# Shaping an antibody against a penicillin-binding C-terminal domain

The target is a penicillin-binding C-terminal domain-containing protein from unclassified Elusimicrobiota, and this sequence may be just one domain of it.

Target: MARNKMKSTTTFEEREIPCHRLASVSIEYPRNGETITHPSYTVQISAIPEAIGVEISIDGGEWLACRESLGLWWYDWERYEPGEHRLLVRISKDGGIVETSTPRRFTVILPS

The binder is an antibody Fv with a heavy chain (HC) and a light chain (LC), each numbered sequentially.

Starting design: VH: EVQLVESGGGLIQPGGSLRLSCVVSGFIFSSSQMSWIRQAPGKGLEWVSVITSSDNTQYADSVKGRFTISRDSSQNTLYLQMNSLRAEDTAVYYCARDNLPKPAWGQGTLVTVSS VL: DIQMTQSPSPLSASVGDRVTITCQASQDVYLVLNWYQQKPGKAPKLLIHDADTLAAGVPSRFSGSGSGTDFTFTISSLQPEDIATYYCQQSDDLPRTFGGGTKVEIK

Predicted complex (target, then binder):
């Protein structure tokens, strides 16, 4: 029935304004501009359901596999330097398609 | 603060060998991704080799089998062993910390391969 | 290897001019493209990373834009101290690869 498509009804209903499209992959934590003070941190990543793998690049380094759990993707990061850091994540999809996130930037301050 | 100082360049005949050194300070060297980049006189920049934080190595096709990157974390020193040198290897060789957002480059050491 | 094609090379402009340099990658590098400045006798200096993010201490007259395969570097008002050669570099994959460089000269 056309009503199940929701949008083509004959009434005066206001069409929903399109929201910003969600990224195919994004870093949920750490937040952009966050300060981390603990010597280890678990990066939390969300990805579209079509993702068959997620990888992370820390400070321009090599792409490392993330683990999938609880509908999210995770990377356990430790032994990092204090100061500014930048993360990228990317997904792989069926057919070898790869999509890379925008950069996530944050700062580490470690106790001396 | 971050410092990278290359040495070991010089004049060598084709077929010869040289080992370049890069002494570093001001960052955690043992886990840093490090690269060698070269620039022939009057030419552009060419990536040569990388050693990753997990000590994996990669090389440009033009130097594969002839050059070896390595490090000695106890000496804070990165090396480039260059064997079977050719005239086209003539360049200033830069040691670099391959980091974003904060790369760091040394001032370079000149290698001249000439008869 | 990802080939980087940079234009123009060389470029002449007057002080105060807007300068634009382009860089094309042979495959998608997403946002993972950097711009370096090299003055004679010096090591390259990072100006812009990740297509559009200024490195610390870099004047705001420098900017970058683009994604995928097509990237643009701009100097909004050329200054005499900006005489240098500019290189794009992709860092999406190994080996890292550089554009051929653009030497910027004052007319």
């Amino acid at each position: 029935m056309a009503r199940n498509k929701m949008k083509s009804t004959t009434t005066f209903e206001e069409r929903e304004i399109p929201c910003h499209r969600l990224a195919s992959v994004s870093i949920e934590y750490p937040r952009n501009g966050e300060t981390i003070t603990h010597p280890s941190y678990t990066v939390q990543i969300s990805a579209i359901p079509e993702a068959i793998g997620v990888e992370i690049s820390i400070d321009g380094g090599e792409w490392l596999a993330c683990r999938e759990s609880l509908g999210l993707w995770w990377y356990d990061w430790e032994r990092y330097e204090p100061g500014e850091h930048r993360l990228l994540v990317r997904i792989s999809k069926d057919g070898g398609i790869v999509e890379t996130s925008t950069p996530r930037r944050f700062t580490v301050i470690l106790p001396s | 603060e971050v410092q990278l100082v290359e040495s070991g360049g010089g004049l060598i005949q084709p077929g010869g060998s040289l080992r370049l050194s890069c002494v570093v300070s001001g960052f955690i060297f043992s886990s840093s991704q490090m690269s060698w980049i070269r620039q022939a006189p009057g030419k552009g920049l060419e990536w040569v080799s990388v050693i990753t934080s997990s000590d994996n190595t990669q090389y440009a096709d033009s130097v594969k089998g002839r050059f070896t990157i390595s490090r000695d974390s106890s000496q804070n020193t990165l090396y480039l062993q260059m064997n079977s040198l050719r005239a086209e290897d003539t360049a200033v060789y830069y040691c670099a910390r391959d980091n974003l957002p904060k790369p760091a480059w040394g001032q370079g050491t000149l290698v001249t391969v000439s008869s | 290897d990802i080939q980087m094609t940079q234009s123009p090379s060389p470029l002449s402009a007057s002080v105060g001019d807007r300068v634009t340099i382009t860089c094309q990658a042979s495959q998608d590098v997403y946002l993972v493209l950097n711009w370096y400045q090299q003055k004679p006798g010096k090591a390259p200096k990072l100006l812009i990373h990740d297509a559009d993010t200024l490195a610390a201490g870099v004047p705001s007259r420098f900017s970058g834009s683009g994604s995928g395969t097509d990237f643009t570097f701009t100097i909004s008002s050329l200054q005499p101290e900006d005489i240098a050669t500019y290189y794009c570099q992709q860092s999406d994959d190994l080996p890292r690869t550089f554009g051929g460089g653009t030497k910027v000269e004052i007319k």

The site includes loop residues Asp59 to Trp63 and Arg79 to Glu81, beside strands bearing Arg86, Arg90, Thr100 and Arg105. Binder residues are marked HC or LC, and unmarked ones belong to the target. All structures and binding effects here are computed estimates that only experiments could confirm.

Each trial modifies the best design so far and is compared with it.

## The Asp59 loop and neighbouring strands

Trial 1. What happens with HC Ser31 to Tyr, HC Thr52 to Ser and HC Asn99 to Lys?

Result: The trio is predicted to strengthen binding and is kept. HC Tyr31 rests against Arg79 and Tyr80, where serine had no steady contact, and HC Ser52 adds a hydrogen bond to Glu62. HC Asn99 only grazed Asp59, but lysine forms a salt bridge with it and hydrogen-bonds to the Glu84 backbone. This trial cannot apportion the credit.

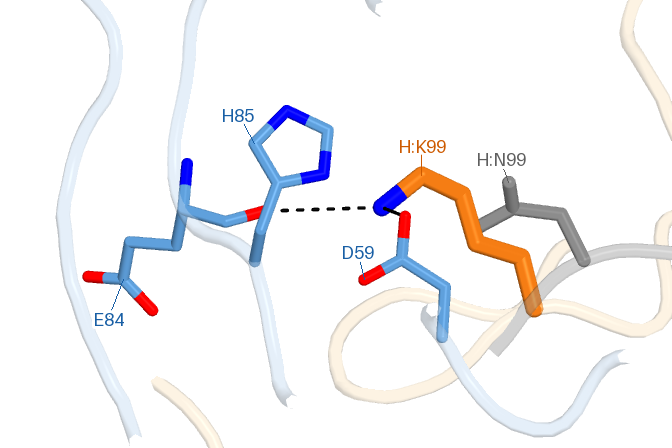
HC Asn99 to Lys near Asp59, Glu84 and His85, with the old side chain gray, the new one orange and target residues blue. Only one of the repeated predictions is pictured each time, with dashes for its possible hydrogen bonds; the text counts only contacts that most of the models share.

Trial 2. How does LC Asp92 to Tyr, in CDR-L3, fare?

Result: It outperforms in silico and is carried forward. Aspartate only brushed Trp63 and Thr100. Tyrosine lies against both and hydrogen-bonds to Arg90 and Thr100, while its backbone bonds to Trp63. A ring with a polar tip seems to suit this mixed surface.

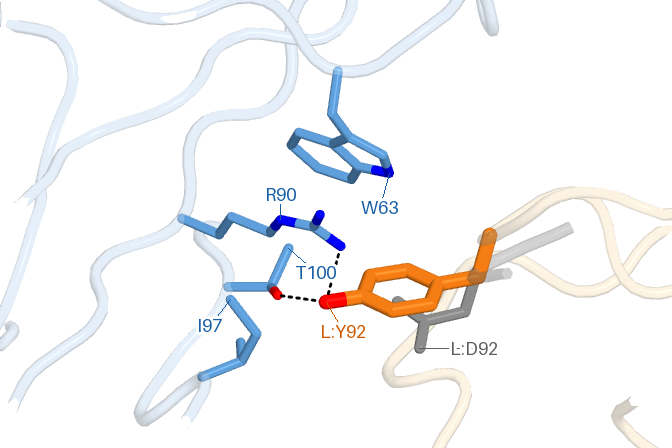
LC Asp92 to Tyr among Trp63, Arg90, Ile97 and Thr100.

Trial 3. What does HC Leu100 to Trp do in CDR-H3?

Result: The design is a better predicted binder and becomes the best so far. Both residues make a backbone-to-backbone hydrogen bond with Asp59. Leucine leaned on Arg86, whereas tryptophan also covers Asp59, Glu84, His85 and Arg105. Its broad ring probably buries enough surface to outweigh a lost bond between LC Thr53 and Arg105.

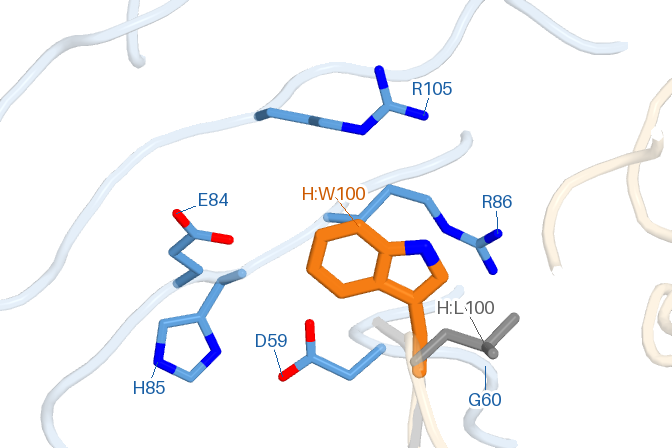
HC Leu100 to Trp beside Asp59, Glu84, His85, Arg86 and Arg105.

## Around Glu81, Thr100 and Glu62

Trial 4. What follows from HC Phe27 to Trp, HC Tyr31 to Gln and LC Tyr30 to Lys?

Result: The design scores far below the best so far and is dropped. HC Trp27 sits closer against Glu81, but HC Ile28 loses its hold there. HC Gln31 leaves Tyr80 and only skims Arg79, while LC Lys30 gives up a hydrogen bond to the Thr100 backbone. The losses may add up.

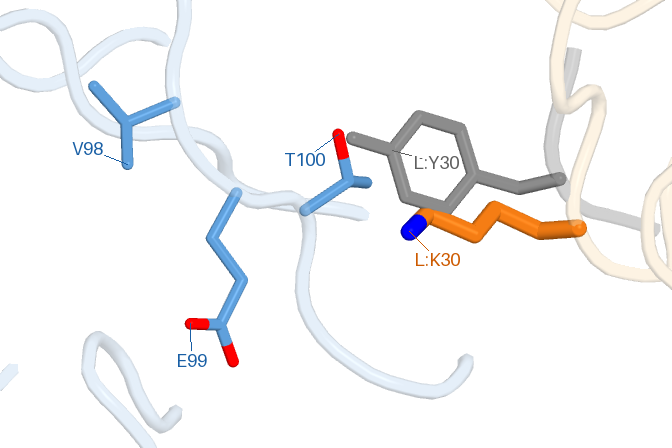
LC Tyr30 to Lys near Val98, Glu99 and Thr100.

Trial 5. What is the effect of LC Tyr92 to Val?

Result: It is predicted to weaken binding, so tyrosine stays. The backbone bond to Trp63 survives, but the side-chain contacts with Trp63, Arg90 and Thr100 vanish. Valine is probably too short to span them.

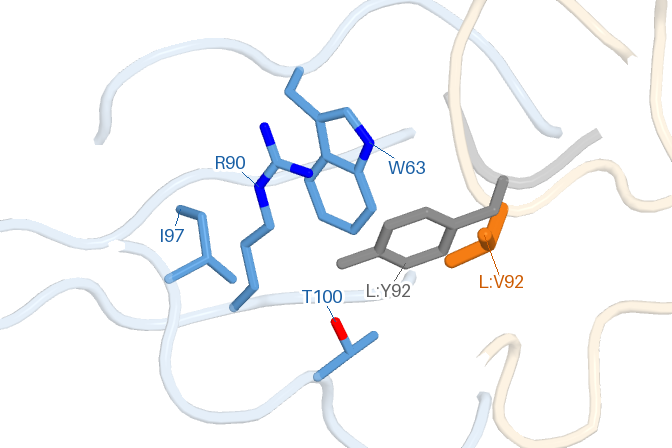
LC Tyr92 to Val among Trp63, Arg90, Ile97 and Thr100.

Trial 6. How does LC Arg96 to Tyr compare?

Result: It scores about level and is not adopted. Either residue hydrogen-bonds to the Gly60 backbone, which suggests that positive charge is dispensable here.

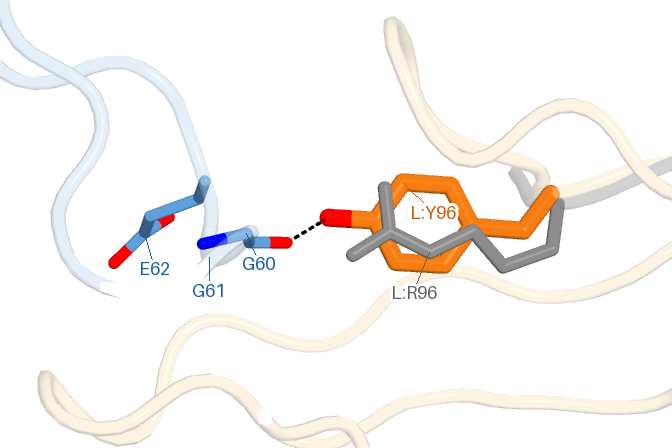
LC Arg96 to Tyr beside Gly60, Gly61 and Glu62.

Trial 7. What about HC Ser54 to Val, in CDR-H2?

Result: Predicted binding is essentially unchanged, and serine remains. Serine grazes Glu62, and valine grazes Glu62 and Leu64, so neither seems to bear much load.

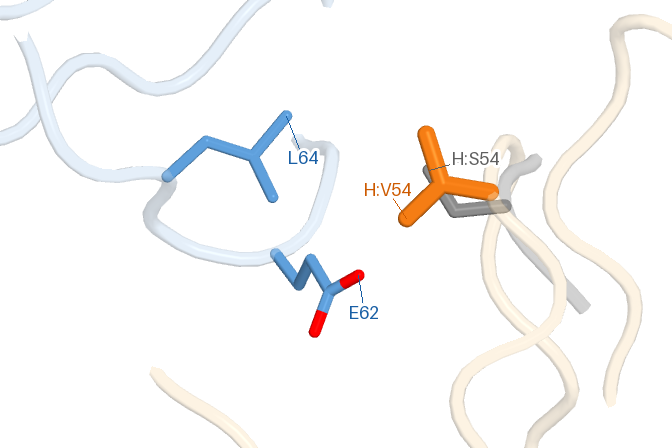
HC Ser54 to Val near Glu62 and Leu64.

Trial 8. What comes of HC Ser52 to Arg, LC Tyr30 to Leu and LC Asp93 to Phe?

Result: The combination underperforms in silico and is discarded. Despite its complementary charge, HC Arg52 forms no salt bridge with Glu62 and loses serine's hydrogen bond, though its neighbours gain bonds there. LC Leu30 drops the bond to the Thr100 backbone, and LC Phe93 forfeits a salt bridge with Arg90. No single cause is isolated.

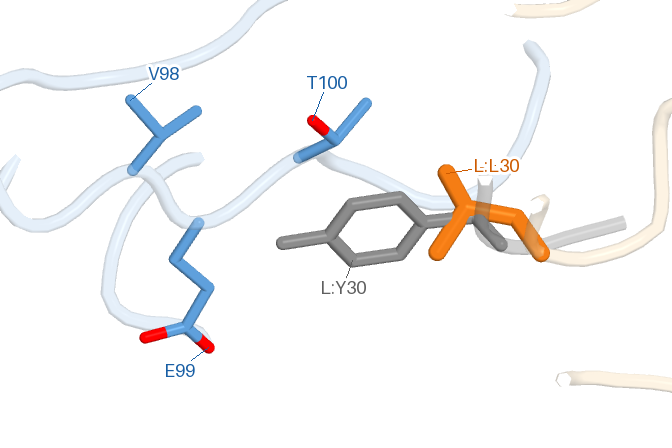
LC Tyr30 to Leu near Val98, Glu99 and Thr100.

Trial 9. What does LC Tyr30 to Asn do in CDR-L1?

Result: It scores on a par with the best so far and is not kept. Asparagine trades tyrosine's contacts with Thr100 for a hydrogen bond to the Ser101 backbone. A ring is apparently optional, perhaps provided some backbone bond remains.

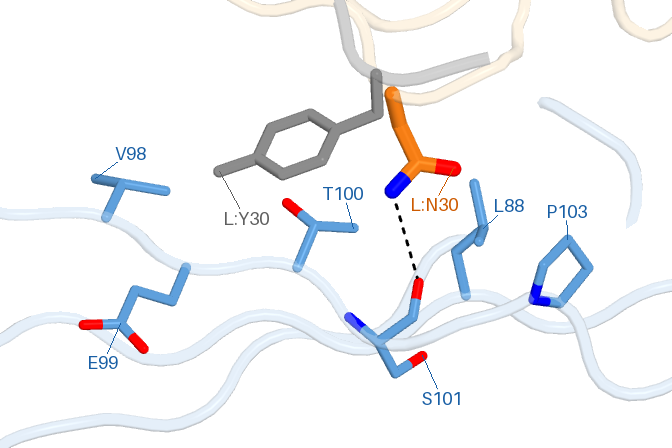
LC Tyr30 to Asn near Val98, Thr100, Ser101 and Pro103.

## The first and third HC loops

Trial 10. How does HC Trp100 to Asn turn out?

Result: This is a poorer predicted binder, and tryptophan is retained. Asparagine preserves the Asp59 backbone bond and touches Arg86, but no longer covers Glu84, His85 or Arg105. As with leucine, less coverage is the likely cost.

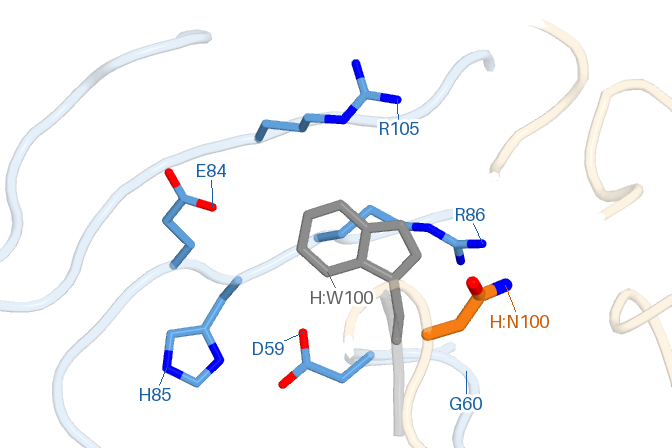
HC Trp100 to Asn beside Asp59, Glu84, His85, Arg86 and Arg105.

Trial 11. What happens with HC Ile28 to Tyr?

Result: Predicted binding hardly moves, so isoleucine stays. Both residues lie against Glu81 and bond to it through their backbone, an interaction that needs no particular side chain.

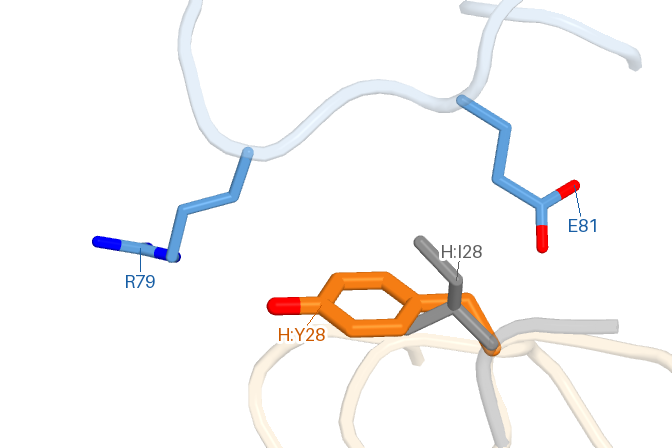
HC Ile28 to Tyr near Arg79 and Glu81.

Trial 12. And with HC Tyr31 to Ile?

Result: The two perform alike in silico, and tyrosine remains. Isoleucine still rests on Arg79 but misses Tyr80, suggesting that the Tyr80 contact adds little.

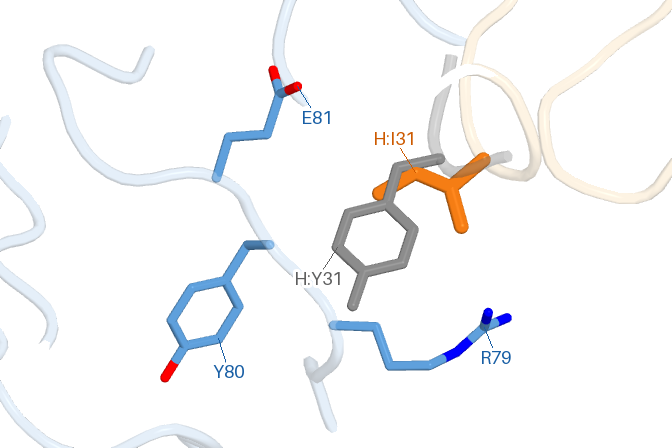
HC Tyr31 to Ile near Arg79, Tyr80 and Glu81.

Trial 13. How does HC Lys99 to Phe fare?

Result: It scores below the best so far and is rejected. Phenylalanine touches Asp59 but cannot form lysine's salt bridge. This lone substitution suggests that the carboxylate wants an opposite charge more than bulk.

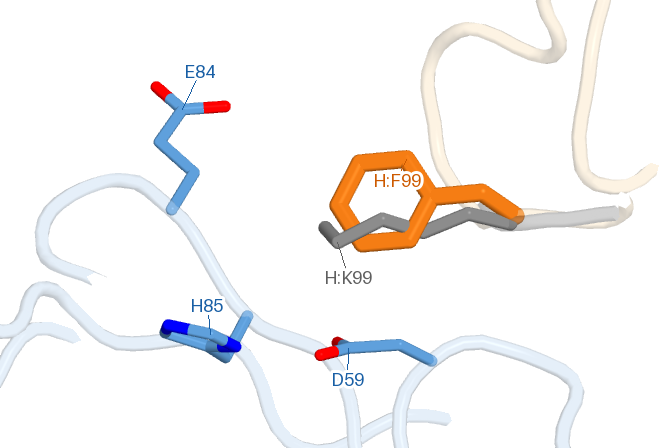
HC Lys99 to Phe beside Asp59, Glu84 and His85.

## Across the target's arginines

Trial 14. What do HC Ser54 to Asn, HC Trp100 to Glu and LC Arg96 to Asn do together?

Result: They are predicted to weaken binding sharply and are dropped. HC Asn54 gains a hydrogen bond to Glu62 and HC Glu100 a salt bridge with Arg86. However, tryptophan's broad coverage disappears, and LC Asn96 loses the Gly60 bond. The new polar contacts apparently cannot compensate.

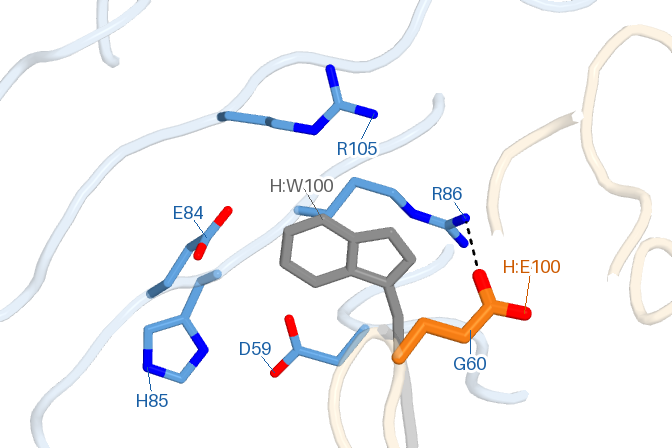
HC Trp100 to Glu beside Asp59, Glu84, His85, Arg86 and Arg105.

Trial 15. What follows from HC Tyr31 to Arg, LC Asp50 to Asn and LC Tyr92 to Met?

Result: The design is a much poorer predicted binder and is set aside. HC Arg31 places positive charge beside Arg79. LC Asn50 exchanges salt bridges with Arg86 and Arg105 for a hydrogen bond to Arg86, and LC Met92 retains contact only with Thr100. Each could contribute.

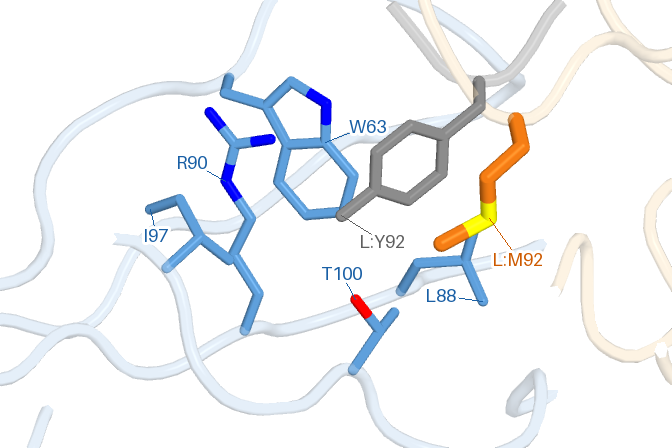
LC Tyr92 to Met among Trp63, Leu88, Arg90 and Thr100.

Trial 16. What about HC Ser53 to Thr, HC Asp98 to Glu and LC Tyr30 to Lys?

Result: This set underperforms in silico and is not kept. HC Thr53 gains a backbone bond to Arg79, and HC Glu98, like aspartate, only skims the Asp59 loop. LC Lys30 again loses the Thr100 backbone bond. Lysine there is a suspect, but it is never tested alone.

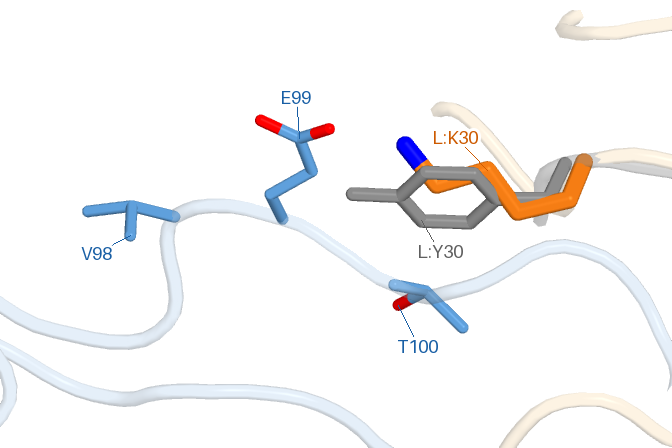
LC Tyr30 to Lys near Val98, Glu99 and Thr100.

Trial 17. How do HC Lys99 to Asn, HC Trp100 to Leu and LC Val32 to Met combine?

Result: They score below the best so far and are discarded. LC Met32 settles against Leu88 and Pro103, where valine made only glancing contact near Leu88. Yet HC Asn99 swaps the Asp59 salt bridge for a bond to its backbone, and HC Leu100 covers only Arg86. These reversions probably outweigh any gain.

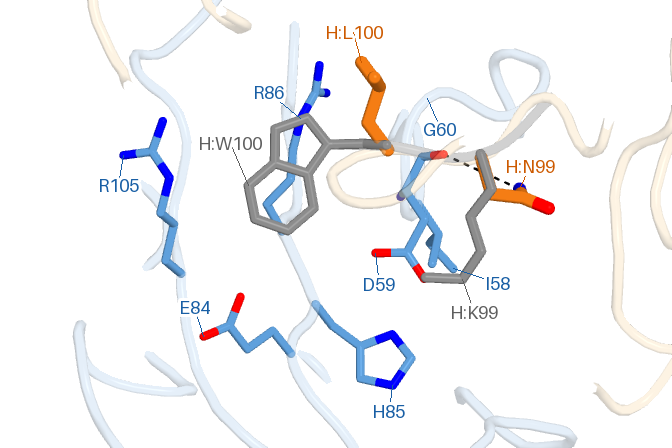
HC Trp100 to Leu and HC Lys99 to Asn near Asp59, Glu84, His85, Arg86 and Arg105.

Trial 18. What comes of HC Tyr31 to His, HC Ser53 to Leu and LC Tyr92 to His?

Result: The substitutions are predicted to weaken binding and are not adopted. HC His31 leaves Tyr80 and only brushes Arg79, while HC Leu53 shifts a faint contact from Arg79 to Glu62. LC His92 keeps tyrosine's contacts except the Arg90 hydrogen bond. Weaker engagement of these arginines may be responsible.

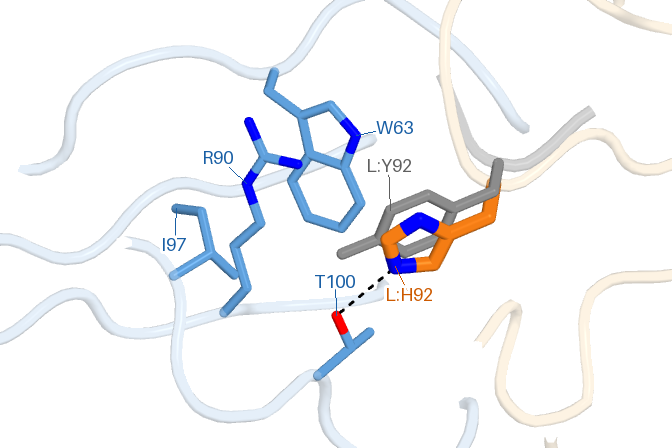
LC Tyr92 to His among Trp63, Arg90, Ile97 and Thr100.

## What this target wants

The best design overall comes from trial 3 and carries HC Tyr31, HC Ser52, HC Lys99, HC Trp100 and LC Tyr92. It scores far above the start, and its interface is modelled with confidence.

Final design: VH: EVQLVESGGGLIQPGGSLRLSCVVSGFIFSYSQMSWIRQAPGKGLEWVSVISSSDNTQYADSVKGRFTISRDSSQNTLYLQMNSLRAEDTAVYYCARDKWPKPAWGQGTLVTVSS VL: DIQMTQSPSPLSASVGDRVTITCQASQDVYLVLNWYQQKPGKAPKLLIHDADTLAAGVPSRFSGSGSGTDFTFTISSLQPEDIATYYCQQSYDLPRTFGGGTKVEIK

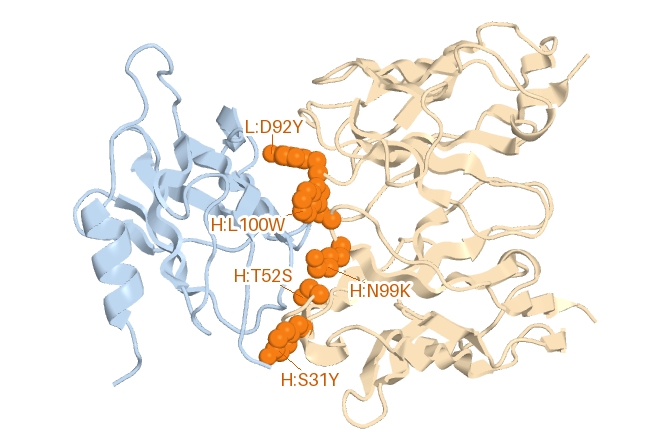
The final complex, with the target pale blue, the binder pale orange and side chains that differ from the start as orange spheres.

The predictions most clearly favor a broad aromatic ring at HC 100 over Glu84, His85, Arg86 and Arg105, a positive side chain at HC 99 for Asp59, and a hydroxyl-tipped ring at LC 92 spanning Trp63, Arg90 and Thr100.

With less certainty, since these change only in combinations, they favor acids at LC 50 and LC 93 facing the target's arginines, and a small hydrogen-bonding residue at HC 52 for Glu62. LC 30 and LC 96 accept other side chains that still bond to the target's backbone, while HC 28, HC 31 and HC 54 tolerate the hydrophobic replacements tried alone.

The predictions argue against shrinking HC Trp100 or LC Tyr92, removing the charge of HC Lys99 and, more tentatively, placing positive charge beside Arg79.